A helical glutamine stands out at this site on the DUF1307 domain-containing protein from Breznakia, where several side chains of a nanobody converge on it. The structures described here, and the effect of every mutation, are computed rather than measured.

Target sequence: MKKTIIGLLLCLILVGCSGSSNKTVCTFSKGSDSYEITITEDREKIGHVNYTITSVDEQYKDLKEDDVKSFETLMQQQVDGKKGIEIEVDAKDDALSITFKLDIQKLDTIPDVLLNSGKSLDELKVMTVKDFKKTLENEGATCK

Starting nanobody: EVQLVESGGGLVQAGGSLRLSCVASGISASLDGAAWYRQPPGNERDWVATIFDESIRYADSVKGRFTVSRDNAKNTLYLQMNSLEPEDTATYYCWDFISDIWGQGTLVTVSS

Here is the predicted structure of the unmutated complex.
Amino acid sequence: MKKTIIGLLLCLILVGCSGSSNKTVCTFSKGSDSYEITITEDREKIGHVNYTITSVDEQYKDLKEDDVKSFETLMQQQVDGKKGIEIEVDAKDDALSITFKLDIQKLDTIPDVLLNSGKSLDELKVMTVKDFKKTLENEGATCK
Amino acid sequence: EVQLVESGGGLVQAGGSLRLSCVASGISASLDGAAWYRQPPGNERDWVATIFDESIRYADSVKGRFTVSRDNAKNTLYLQMNSLEPEDTATYYCWDFISDIWGQGTLVTVSS
């Protein structure tokens, strides 16, 4: 009996699986900085955006883990009280990467990394991933 | 608006010392994360030193000769430069990398 109920429940769970998830990755460079923007779709709208800026400089060579954590804390403090924004910092070799993890539908303010998009917050919440991809391509990104 | 003003540059003979100051002004100026960079004549800007929370790090070329310190009460970052060499000749810049603000620079000339 228990195995039969579990089997039916597993089938119902599998049949009720979520819809497809799409991922678009856009990249571009300015000077010694490189940008990677990962866009996840939520029912044709923008769900999440991971906006990563990677900078290469001698000052980032051999950073201690405690320094990276301290910098992450200071960066996070700049967005304290704002919804839908989380910051991660990573260091490798002579490169520092700052990732802005954006839940677009939860945003209550436009993140600085999206200010140049020319889009209002209301526009970002209703636009398609296709339109956002085109906006980035018009700014010089290569998207896949 | 945050502003950074460097001072203390000048002409010094090799083996001499100078102390540079970077004064931050404005409501959000804190210098919690700041750096010294230098631009030698005709060259690109090079990293010198960083102060970040309690951590201080130096470029290999200045390690043991230069010292960074901070006076939070005065919103001032210092660069003490000892045992100066002609290769240290540059315009020195202060950078608040939390707010992404640069100073206007102060020229240091080290004569042989």

Numbering is sequential along each chain and follows no antibody scheme. The glutamine is target Q59. Binder Y37 and T50 hydrogen-bond to it, W47 rests against it, and R57 reaches its backbone. Nearby, binder D32, F52, F97 and I98 cover a hydrophobic patch formed by target F71 and L74.

## Mutant D53E, R57F

With D53E and R57F, both in CDR2, the nanobody is expected to bind less avidly than the starting design. Binder D53 only grazes target S70, whereas R57 hydrogen-bonds to the backbone of target Q59 and K61 and lies against L63. The mutant has no reliable pose. Phenylalanine cannot supply those bonds, a plausible cause, although the two mutations are not separated.

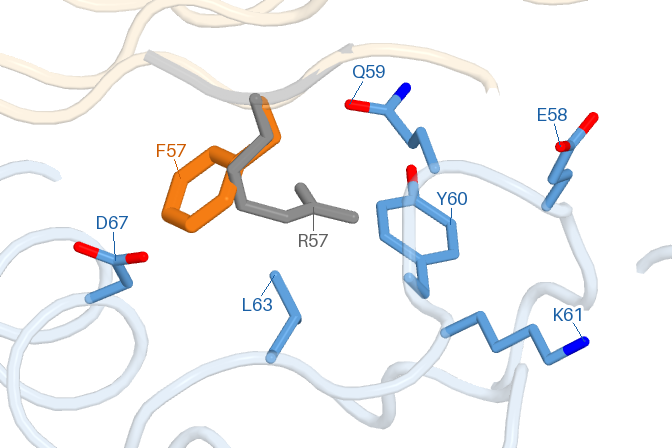
R57F is overlaid on the earlier pose, with the old side chain gray, the new one orange, and target residues including Q59, K61 and L63 blue. Each close-up shows one of several predicted models, with close polar atoms joined by dashes; the discussion ignores those that don't recur across predictions.

## Mutant R57N

Against the starting design, R57N likely loses heavily on binding. The mutant cannot be placed with confidence. Asparagine can donate hydrogen bonds, but is probably too short to reach the target backbone as arginine does.

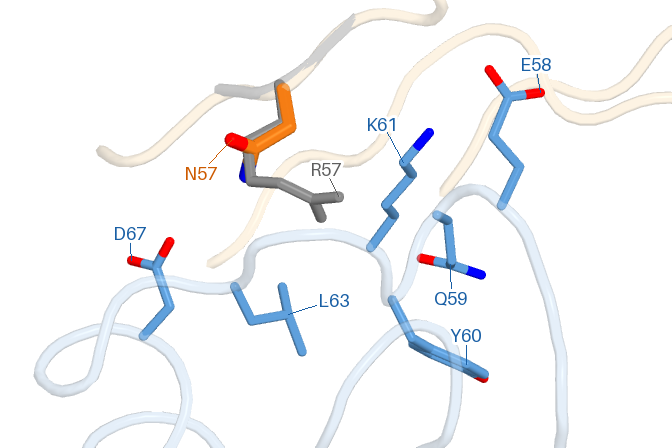
R57N is overlaid on the earlier pose near target Q59, K61 and L63.

## Mutant S55G

The predicted outcome of S55G, in CDR2, is a loss of binding relative to the start. Serine hydrogen-bonds to target D67, and the glycine mutant's placement is uncertain. Removing the side chain may both sacrifice that contact and loosen the loop.

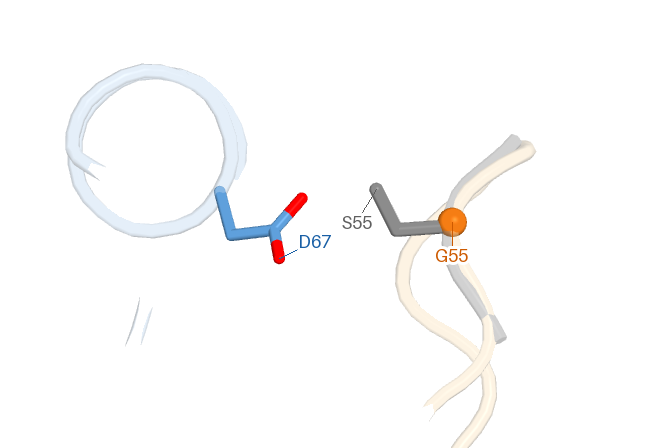
S55G is overlaid on the earlier pose beside target D67.

## Mutant S55P

The nanobody with S55P is predicted to bind far less avidly than the starting design. No dependable pose emerges. Like glycine, proline lacks a hydroxyl for target D67, and its ring may also distort CDR2, which would explain the larger loss.

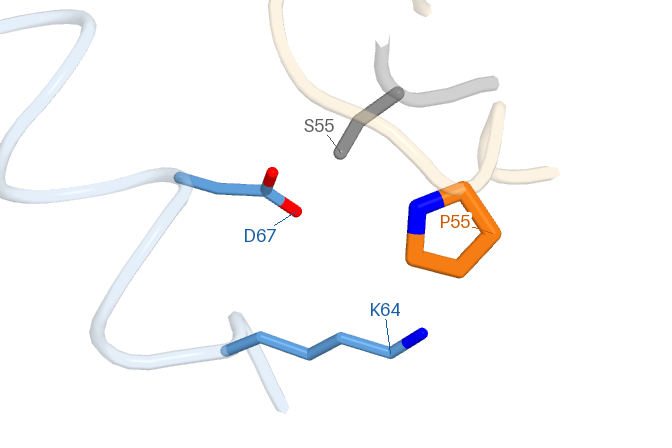
S55P is overlaid on the earlier pose near target K64 and D67.

## Mutant F97Q

Against the starting design, F97Q in CDR3 likely wins on binding. Phenylalanine leans on target F71, while glutamine instead hydrogen-bonds to target Q59. A polar partner for Q59 seems to outweigh the aromatic contact, even though binder R57 loses its bond to the backbone of target K61. This mutant becomes the best design so far, and F97Q is carried forward.

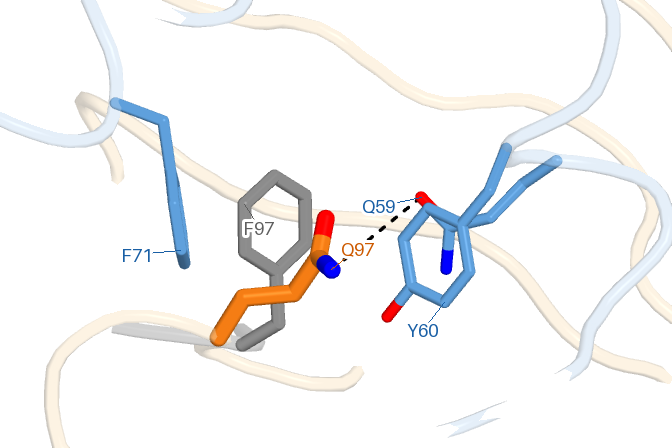
F97Q is shown with target Q59, Y60 and F71.

## Mutant I98T

The computed outcome of adding I98T, in CDR3, is a large loss of binding. In the best design so far, isoleucine nestles among target F71, L74, M75 and Q78. The mutant's contacts are uncertain, but the smaller, polar threonine presumably covers this mostly hydrophobic surface poorly.

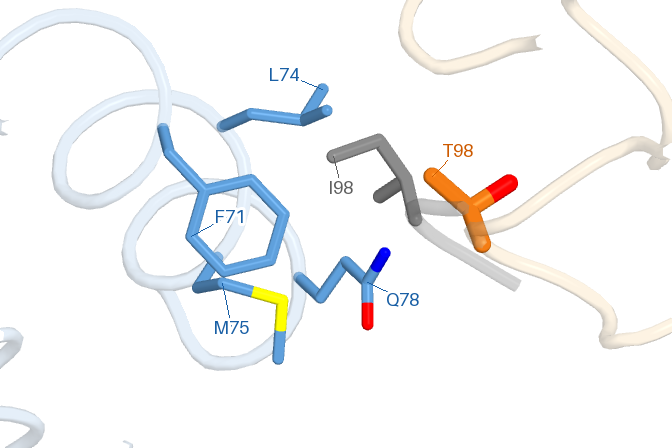
I98T is shown with target F71, L74, M75 and Q78.

## Mutant R57Q

With R57Q, the nanobody is expected to bind far less avidly than the best design so far. Arginine there still bonds to the backbone of target Q59 and touches L63, while the mutant finds no convincing position. Glutamine is longer than asparagine, yet apparently cannot replace arginine's reach or charge.

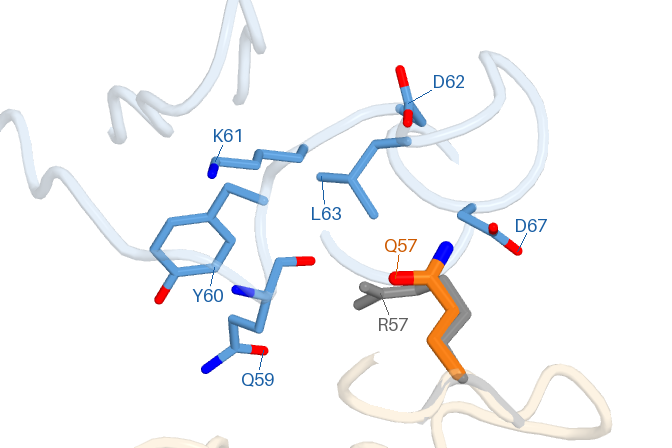
R57Q is overlaid on the earlier pose near target Q59, L63 and D67.

## Mutant D32Y

Against the best design so far, D32Y in CDR1 likely loses on binding. Both side chains lie against target L74, so the ring gains no new partner. Elsewhere, binder Y37 loses its packing against target D57, which may reflect a shift to accommodate the added bulk.

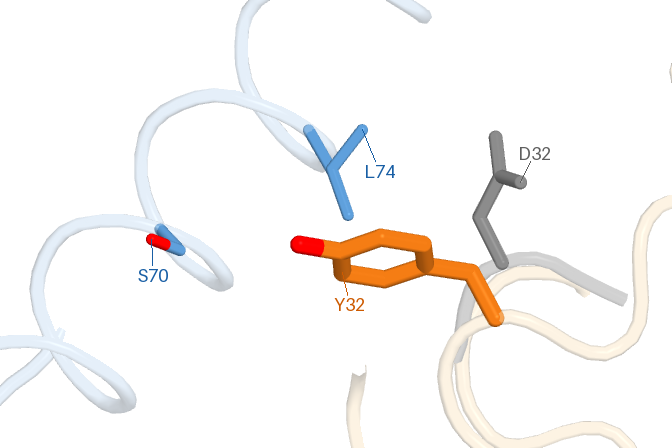
D32Y is shown with target S70 and L74.

## Mutant Q97R

The predicted outcome of Q97R is weaker binding than in the best design so far. Arginine keeps the hydrogen bond to target Q59, adds one to Y60 and contacts F71. Binder R57 also regains the backbone of target K61, while binder Y37 stops packing against target D57. These contacts do not readily explain the loss, and they show that a busier interface need not be a better one.

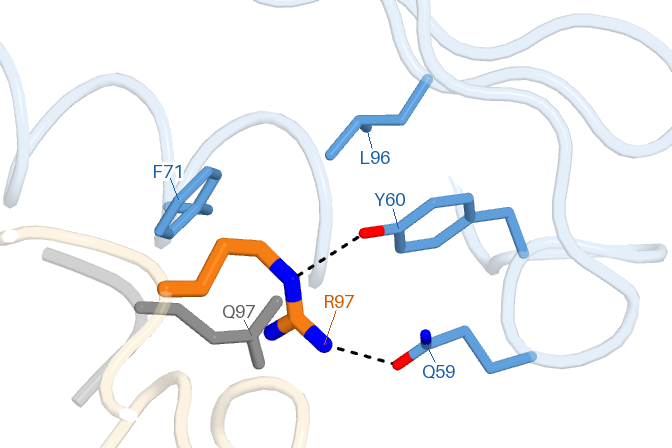
Q97R is shown with target Q59, Y60 and F71.

## Mutant F52V, I98L

With F52V in CDR2 and I98L in CDR3, the nanobody is predicted to bind more avidly than the best design so far. Binder F52 by now contacts only target F71, whereas valine meets S70, F71 and L74. Leucine keeps isoleucine's contacts with target L74 and Q78 but gives up F71 and M75.

Binder D53 now settles against target S70 and T73, and binder S55 against target D67, while binder D32 leaves target L74. The smaller valine may let CDR2 approach the helix more closely, but neither mutation can be credited alone. Both are carried forward.

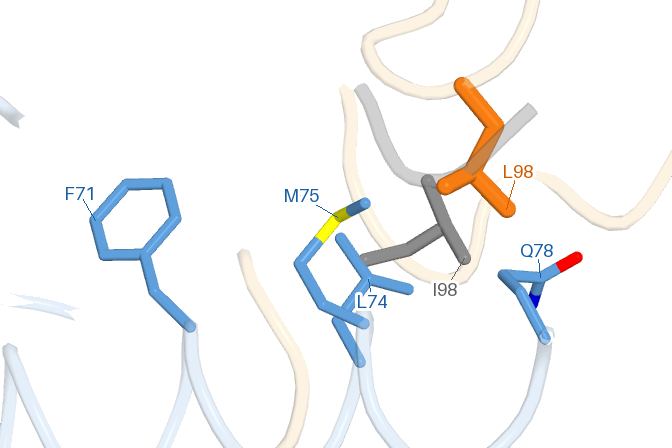
I98L is shown with target F71, L74, M75 and Q78.

## Mutant V52I, S55T

Against this new best design, V52I with S55T likely ties on binding. Isoleucine retains target S70 and F71 but loses L74, and threonine merely brushes target D67, without serine's hydrogen bond. Binder D53 and R57 lose some packing, while binder D32 regains target L74, and binder Q97 and L98 meet target F71. These exchanges seem to cancel, suggesting that the serine's bond can be compensated for. Neither mutation is kept.

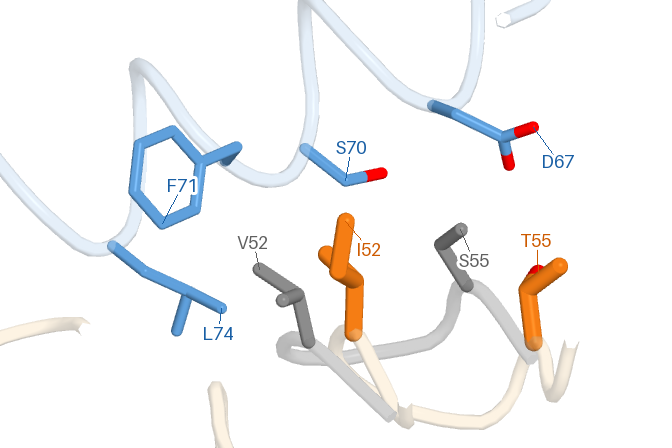
V52I and S55T are shown with target D67, S70, F71 and L74.

## Mutant T50N, R57K

The computed outcome of T50N with R57K, both in CDR2, is a large loss of binding. In the best design so far, T50 hydrogen-bonds to target Q59, while R57 bonds to that residue's backbone and lies along target L63 and D67. The mutant's pose is unresolved. Lysine keeps the charge but lacks arginine's broad hydrogen-bonding group, though T50N could also be responsible.

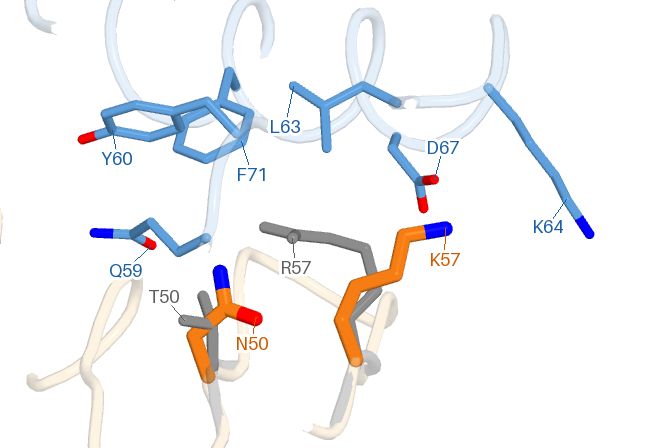
R57K and T50N are overlaid on the earlier pose near target Q59, L63 and D67.

## Mutant G33K, S55K

With G33K in CDR1 and S55K in CDR2, the nanobody is expected to bind far less avidly than the best design so far. Binder G33 skims target L74, and binder S55 bonds to target D67. No trustworthy pose results. Lysine might seem a good partner for aspartate, but a long chain at either position may crowd the interface.

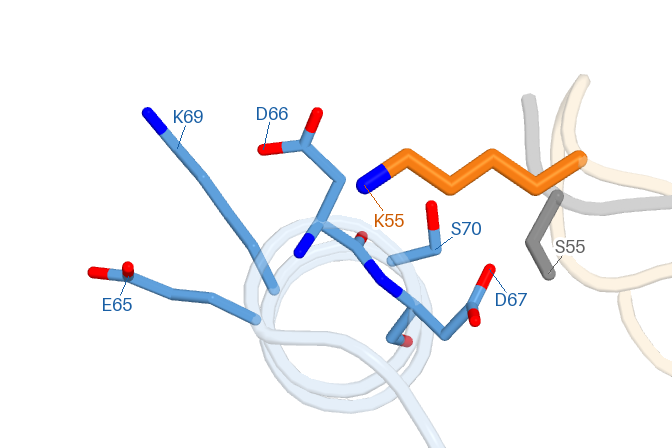
S55K is overlaid on the earlier pose near target D66, D67 and S70.

## Mutant R57F, Q97L

Against the best design so far, R57F with Q97L likely loses on binding by a wide margin. Binder Q97 at this stage hydrogen-bonds to target Y60 and touches L74, while binder R57 holds the backbone of target Q59. The new contacts cannot be assigned, but neither hydrophobic side chain can make those bonds, so both may contribute.

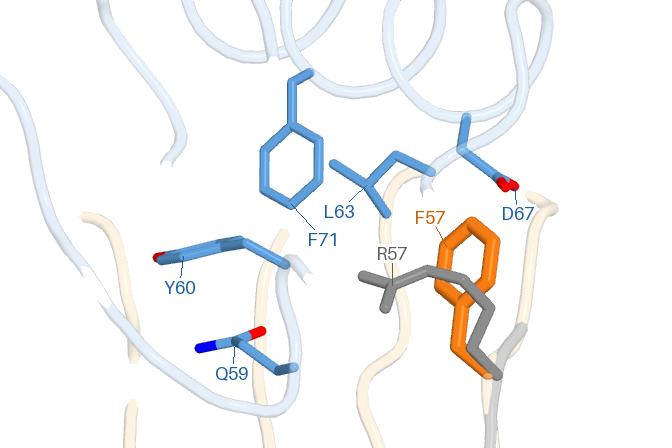
R57F is overlaid on the earlier pose near target Q59, Y60 and L63.

## Mutant G33R, R57I

The predicted outcome of G33R with R57I is much weaker binding than in the best design so far. The mutant has no well-defined placement. Isoleucine's side chain cannot bond to the backbone of target Q59, and arginine may be too bulky beside target L74. Earlier single mutations of binder R57 suggest that its removal could suffice.

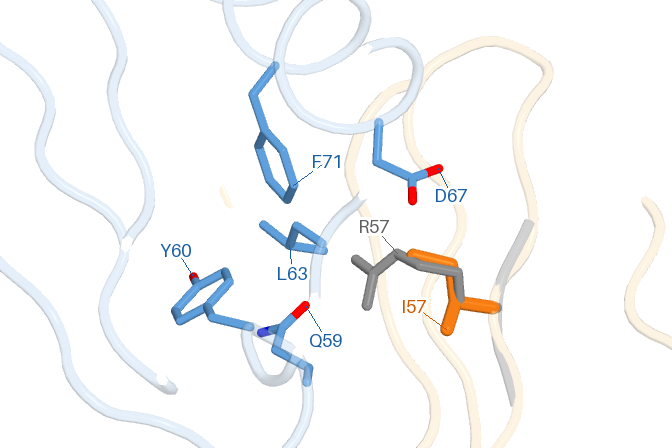
R57I is overlaid on the earlier pose near target Q59, L63 and D67.

## What the target favors

The best design overall carries F52V, F97Q and I98L. It is predicted to bind far better than the start, with moderate confidence in its modelled interface.

Final sequence: EVQLVESGGGLVQAGGSLRLSCVASGISASLDGAAWYRQPPGNERDWVATIVDESIRYADSVKGRFTVSRDNAKNTLYLQMNSLEPEDTATYYCWDQLSDIWGQGTLVTVSS

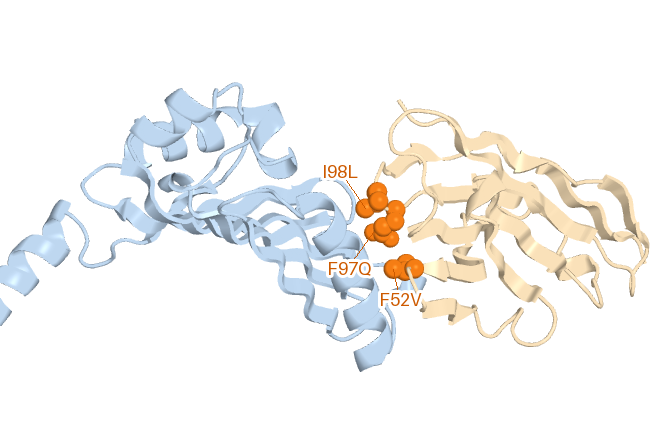
The final complex shows the target in pale blue and the binder in pale orange, with the side chains of F52V, F97Q and I98L as orange spheres.

The predictions favor a binder that surrounds target Q59 and Y60 with polar partners and covers the helix around F71 and L74 with aliphatic side chains. The clearest preference is for arginine at binder position 57, since every mutant replacing it fares worse. Glutamine is preferred to phenylalanine or arginine at 97. Binder Y37, W47 and T50 also contact target Q59, although none is tested alone.

Along the helix, the predictions favor binder V52 paired with L98, and a small hydroxyl-bearing residue at 55. They argue against glycine or proline at 55, threonine at 98 and tyrosine at 32. Long, positively charged side chains at 33 and 55 also look unfavorable, though that evidence comes only from paired mutations.